# Mutating a minibinder against a Paenibacillus HD domain protein

The target is an HD domain-containing protein from an unclassified Paenibacillus.

Target sequence: MSTLNKAIELAALFHEGQKDKSGQPYILHPLRVMMSLEAEDAKIVGVLHDTIEDTELTLERLKNEGFSNTIHSRRSDKCDKTRS

Starting binder sequence: MSLEEKRRKKRIRNRYEKYRELVLFGKERAKGSKEITEEAERLVDFFDYLIEKPDVDEESDRYLRKIISRKMDRFIRILQRYSEEEKRRKKLSQ

Predicted starting complex, target first:
């Protein structure tokens, strides 16, 4: 339900301890991107796309927090690529 | 292929899957927009292509990260524009 608050919470959690080149908390970067946007949907995608790129946020956690499409086209052959 | 190489390729594919899921999330939140739907579908096709690639090395992944960043920024800007246009339409209809 609360998608923007949850997105901010996830970003803060997974960026914990990360620093930027200047030694500042890395979380300030995705927050700055988010604050440059006005639309809620843009803010959510903006704050999370850096978190996906730069942290250990898992696909399962992302889905469990409600950031997934209910169509769930997780084709079984792709989900099984760890099998050889 | 070594176990470490299999693990690296899985991590890269998982990242592409996370981007794919985020794009689909944005599409569903703004599904009243044809522009967003079409852009989201192009991005999903792009990530599906990357997930299907048989060999993604670290150099290719580094290059693709930059391309992905630009594509996601474009998608975010389209989401921003749509929300502003919908707000304007609602104001005019009152």
């Amino acid at each position: 339900m609360s998608t923007l608050n949850k997105a901010i919470e996830l970003a803060a959690l997974f960026h914990e301890g990360q620093k930027d080149k200047s030694g500042q908390p890395y979380i300030l970067h995705p927050l700055r991107v988010m604050m440059s946007l006005e639309a809620e949907d843009a803010k959510i995608v903006g704050v999370l796309h850096d978190t996906i790129e730069d942290t250990e946020l898992t696909l399962e956690r992302l889905k469990n927090e409600g950031f997934s499409n209910t169509i769930h086209s997780r084709r079984s052959d792709k989900c099984d690529k760890t099998r050889s | 292929m070594s176990l470490e190489e299999k693990r690296r390729k899985k991590r890269i594919r998982n990242r592409y899957e996370k981007y794919r899921e985020l794009v689909l999330f944005g599409k569903e939140r703004a599904k009243g927009s044809k522009e967003i739907t079409e852009e989201a579908e192009r991005l999903v096709d792009f990530f599906d292509y990357l997930i299907e690639k048989p060999d993604v090395d670290e150099e290719s992944d580094r290059y693709l990260r930059k391309i992905i960043s630009r594509k996601m920024d474009r998608f975010i800007r389209i989401l921003q524009r749509y929300s502003e246009e919908e707000k304007r339409r609602k104001k005019l209809s009152q």

All structures and outcomes here are computed predictions, not laboratory measurements.

## Helix 3 and the target's L37–A39 loop

Q: What happens with Q80->N, on the binder's helix 3?

A: The mutation is predicted to be beneficial. N80 keeps the hydrogen bonds to the backbone of target E38 and A39 and still rests against L37, while its other packing partner changes from E38 to A42. The shorter amide may fit this loop more snugly. This variant becomes the parent sequence.

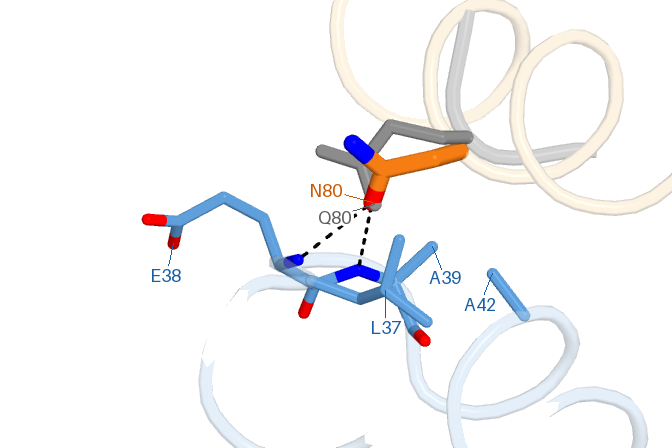
Q80->N, with the old side chain gray, the new one orange, and target L37, E38, A39 and A42 blue. Throughout, dashed lines are the polar contacts of just the one model drawn; some don't hold up in repeat predictions, and the text doesn't count them.

## Along helices 1 and 3

Q: How does K18->F/N80->I, on helices 1 and 3, compare?

A: It comes out far behind in the prediction. K18 lay against target I52, T58, L59 and L62, and both replaced residues made hydrogen bonds to the target backbone that hydrophobic side chains cannot. The variant cannot be placed reliably on the target, so the cause remains uncertain.

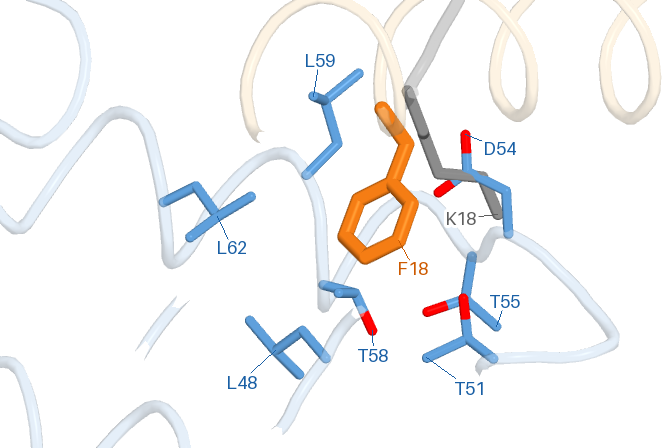
K18->F among target residues including L48, T58, L59 and L62.

Q: What about K18->A/F25->N, both on helix 1?

A: This pair is predicted to strengthen binding and is carried forward. A18 touches only target I52. N25 keeps target F67, gives up I44 and S68, and hydrogen-bonds to S2. Binder R15, E21 and R29 gain contacts with target I52, N69 and I44, respectively. The helix may settle differently, though neither mutation can be credited alone.

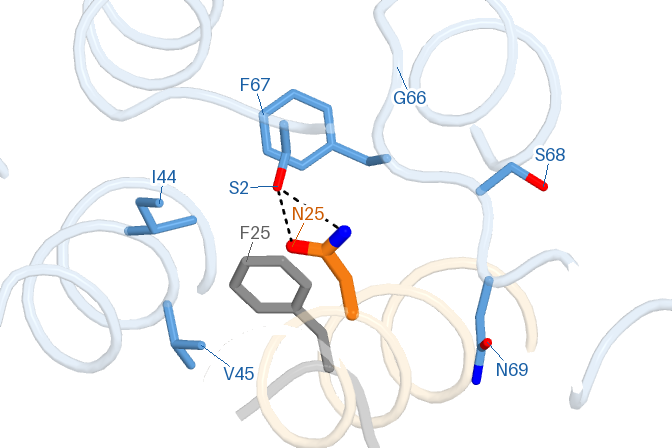
F25->N with target residues including S2, I44, F67 and S68.

Q: What does S69->K do on helix 3?

A: It is predicted to be neutral, and the parent sequence stays. Neither serine nor lysine makes a lasting contact with the target here, which probably explains the indifference.

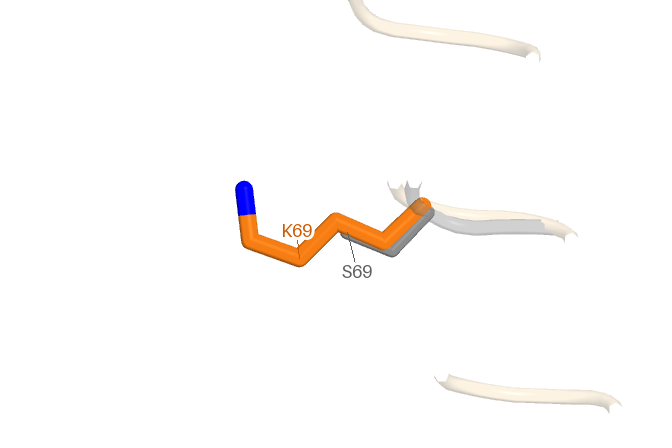
S69->K, with no target residue near enough to draw.

## Around target D41

Q: How does R20->H/I51->N/S83->H, one mutation per helix, fare?

A: It is inferior by the score. Binder S83 hydrogen-bonded to target D41, whereas the larger histidine leans on A39. That lost bond may matter. Positions 20 and 51 do not engage the target, but could affect the binder's own fold.

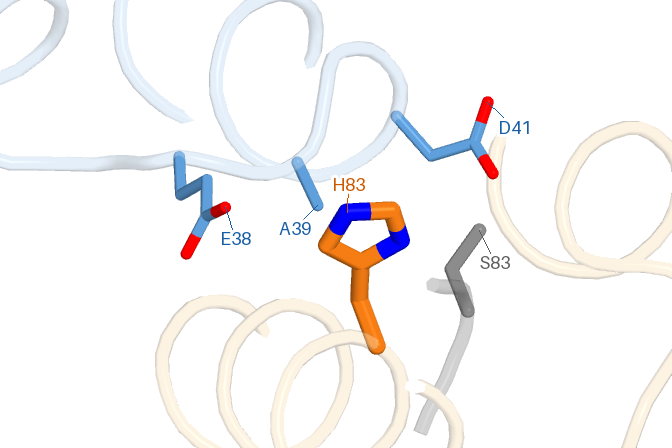
S83->H beside target E38, A39 and D41.

Q: What follows from reversing a charge on helix 3 with K87->E?

A: The reversal is predicted to weaken binding. K87 formed a salt bridge with target D41, which glutamate cannot replace. Binder S83 also leaves D41 for A39. This suggests that the acidic spot prefers a positive or hydrogen-donating neighbour.

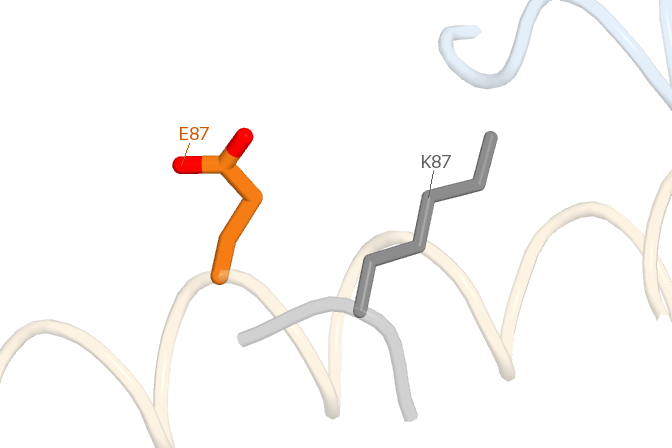
K87->E, with the old binder laid onto the new pose and no target residue within drawing range.

## The target helix from D41 to E53

Q: Where does R11->E/Y19->L/V44->L, on helices 1 and 2, land?

A: It comes out behind in the prediction. L19 still lies against target H49, I52 and E53, but lacks tyrosine's hydrogen bonds to H49 and E53. Binder position 11 loses a glancing contact with target E56, which glutamate might repel, and position 44 stays off the interface. Other contacts shift too, leaving no single culprit.

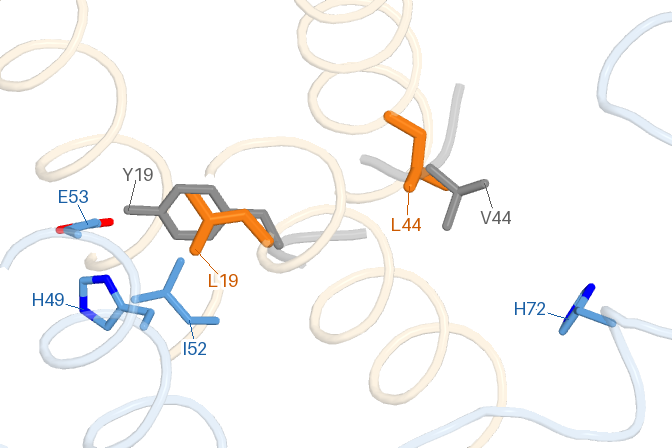
Y19->L and V44->L with target H49, I52, E53 and H72.

Q: And S69->K/L79->M, both on helix 3?

A: The combination is predicted to be deleterious. M79 meets the same target residues as leucine, D41, A42 and V45, while K69 only brushes H49 and D50. Binder E21 gains a hydrogen bond to target S68, but S83 lets go of D41. Since S69->K alone was neutral, suspicion falls on methionine or the pairing.

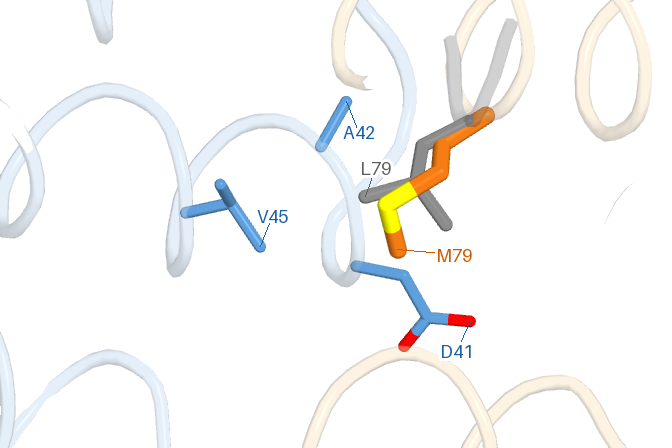
L79->M against target D41, A42 and V45.

Q: What is the effect of Y19->L/I76->V/K90->R, on helices 1 and 3?

A: It is predicted to be advantageous and becomes the parent sequence. V76 keeps target L37, V45 and G46 and exchanges H49 for A42, while binder D73 gains a hydrogen bond to H49. Perhaps the smaller valine makes room for it. L19 again packs without hydrogen bonds, and position 90 makes no stable contact. No mutation is isolated, but Y19 evidently can be spared in this setting.

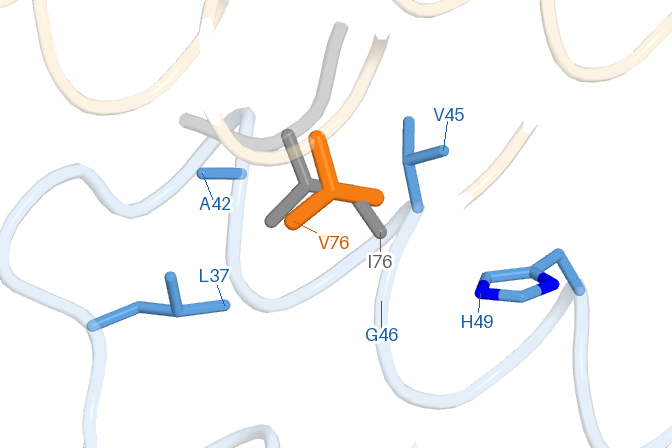
I76->V among target L37, A42, V45, G46 and H49.

## Around the hydrophobic patch

Q: How does N25->W/L79->M/K87->E, on helices 1 and 3, perform?

A: It is predicted to be tolerated, without improving on the parent sequence. W25 spreads from target F67 onto I44, V45 and S68, and M79 adds D41. Binder R29 and S83 lose polar contacts, possibly cancelling that gain. K87 no longer bridges to target D41 in this parent sequence, so reversing its charge may now cost little.

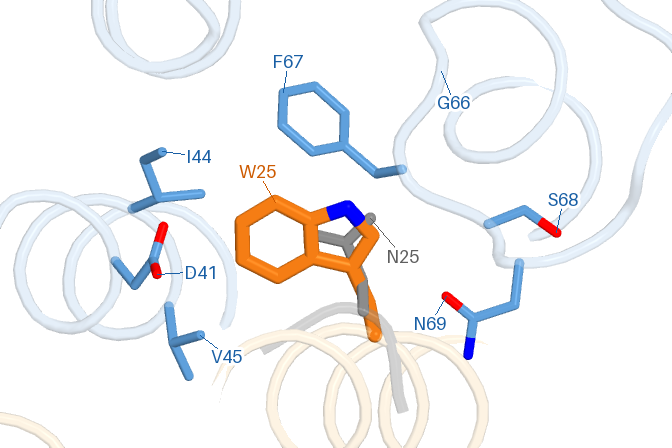
N25->W with target residues including I44, V45, F67 and S68.

Q: What comes of A30->L/D73->H, on the same two helices?

A: The pair is predicted to be damaging. L30 presses more fully on target D41, but H73 merely grazes V33 and H49, where aspartate made a hydrogen bond to H49. Binder R29 and S83 also lose hydrogen bonds. These losses seem to outweigh any relief from removing a negative charge near target D50.

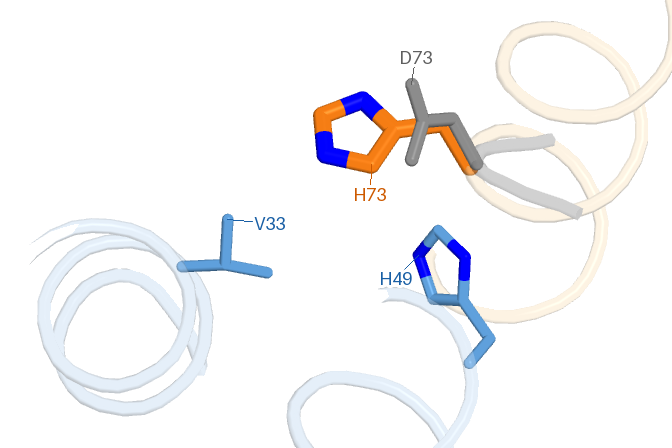
D73->H near target V33 and H49.

Q: Which way does L24->I/S83->D, on helices 1 and 3, move the prediction?

A: The variant comes out behind. I24 makes fuller contact with target N69, while D83 sits against A39 without serine's hydrogen bond to D41. Two carboxylates are poor partners, which may contribute, although the trial does not separate the mutations.

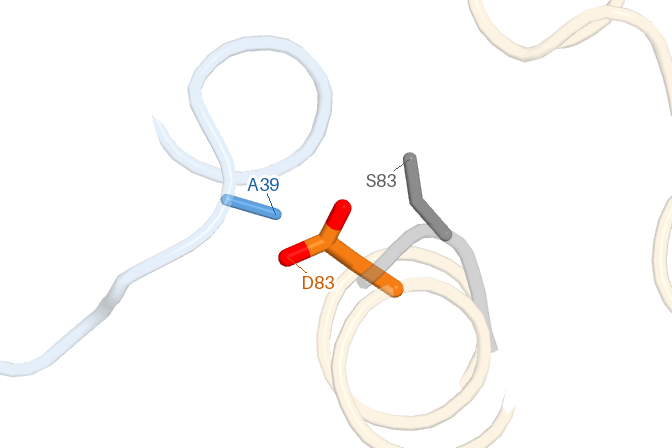
S83->D beside target A39, with the old binder laid onto the new pose.

## The acidic stretch from target D50 to D54

Q: What does Y16->W/S69->K, on helices 1 and 3, bring?

A: The result is predicted to be neutral. Binder position 16 stays off the target, but K69 now forms salt bridges with target D50, E53 and D54. The contacts do not explain why these bring no benefit, though exposed salt bridges often gain little over contact with water.

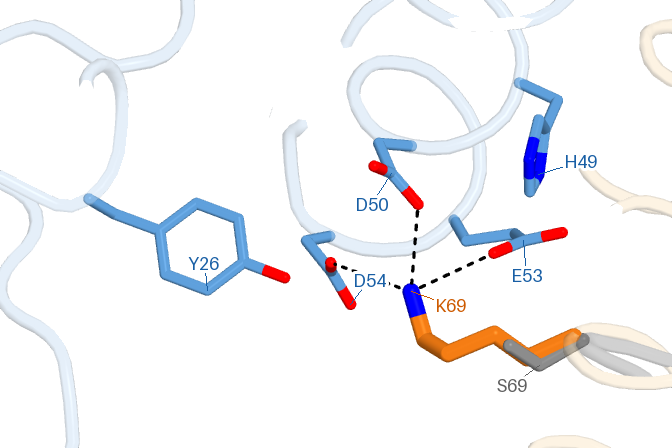
S69->K with target Y26, H49, D50, E53 and D54.

Q: Suppose the mutations on these helices are N25->W/S69->K/E84->P?

A: The variant is level by the score and is not kept. W25 again broadens its packing, and K69 again reaches the acidic stretch. However, P84 loses glutamate's contact with target A39, and binder R29 and S83 lose hydrogen bonds. Proline may also strain helix 3, so gains and losses could be balancing.

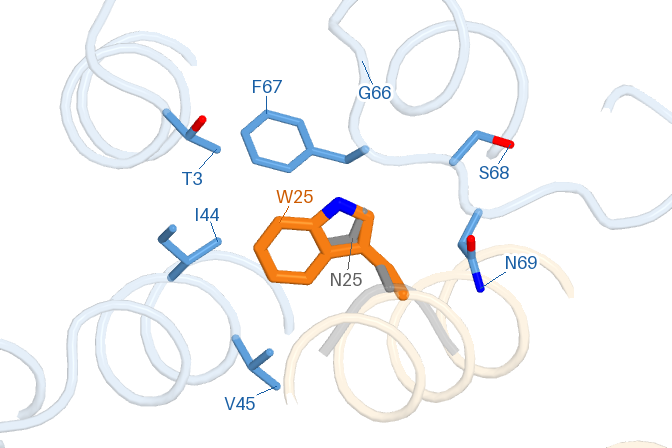
N25->W with target residues including T3, I44, V45 and F67.

## Helix 1 from E21 to R29

Q: How does E28->L/R29->Y/E84->R, on helices 1 and 3, turn out?

A: It is predicted to be strongly deleterious. R29 made salt bridges with target E40 and D41 and hydrogen bonds with S2, whereas Y29 only rests on A39 and D41. L28 meets target S73, R84 skims E38, and binder S83 loses its bond to D41. Losing arginine's network is a plausible main cause, though it is not tested alone.

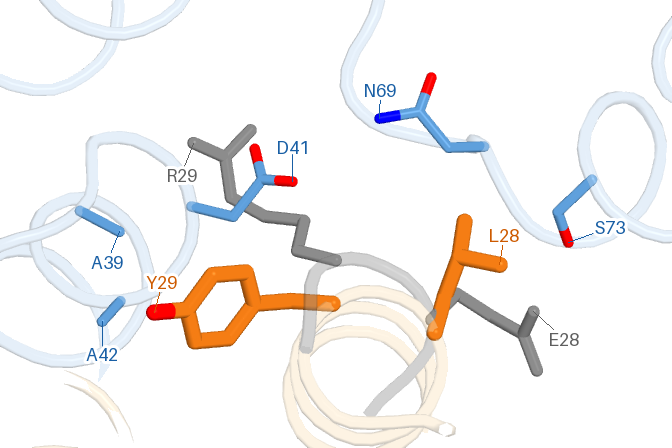
R29->Y and E28->L with target A39, D41, A42, N69 and S73, the old binder laid onto the new pose.

Q: What of E21->P/E41->V/F75->R, one on each helix?

A: It is far inferior by the score, and no dependable bound arrangement emerges. E21 had hydrogen-bonded to target S68 and N69, F75 covered V45, and binder E41 had no stable target partner. A proline within a helix and a charge facing a hydrophobic surface could each be responsible.

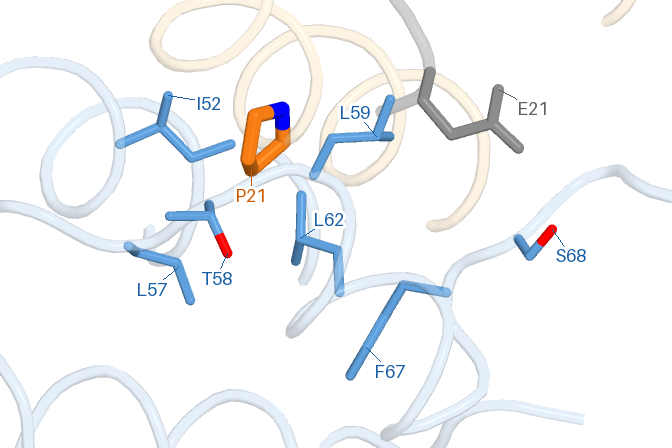
E21->P laid onto the earlier design's pose, with target residues including L59, F67 and S68.

## What the target wants from a binder

The best design carries K18->A/Y19->L/F25->N/I76->V/Q80->N/K90->R. It comes out far ahead of the start in the prediction, with a confidently modelled interface.

Final binder sequence: MSLEEKRRKKRIRNRYEALRELVLNGKERAKGSKEITEEAERLVDFFDYLIEKPDVDEESDRYLRKIISRKMDRFVRILNRYSEEEKRRRKLSQ

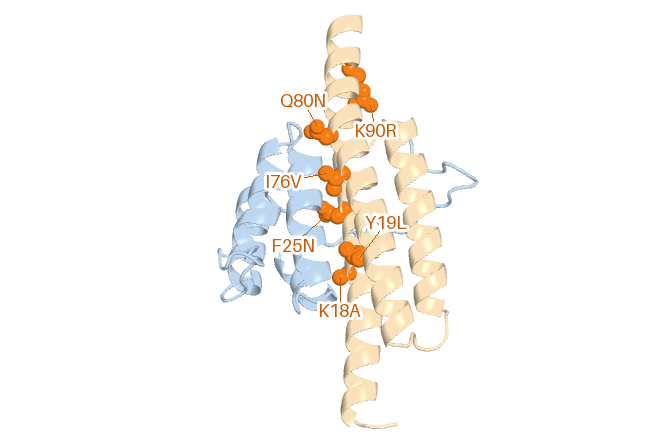
The final complex, with the target pale blue, the binder pale orange and side chains that differ from the start as orange spheres.

The predictions favor a hydrophobic centre built largely from small and medium side chains. Binder A18, L19 and L22 gather around target I52, M72 lies on H49, and F75, V76 and L79 surround V45. Extra bulk, as tryptophan at binder position 25 or methionine at 79, brings no net gain in the combinations tried.

Around that centre, they favor well-matched polar groups. Binder position 80 suits a short amide facing the backbone of target E38 and A39, the only improvement traced to a single mutation. Combined trials support keeping binder R29 for target S2, E40 and D41, E21 for S68 and N69, and D73 for H49. Serine appears to suit position 83, although its bond to target D41 is sometimes lost without a net penalty.

The predictions argue against swapping these polar anchors for hydrophobic residues, placing acids where they displace a partner of target D41, and combining proline at binder position 21 with a charge at 75. Added contacts alone, even the salt bridges of K69, do not guarantee stronger predicted binding.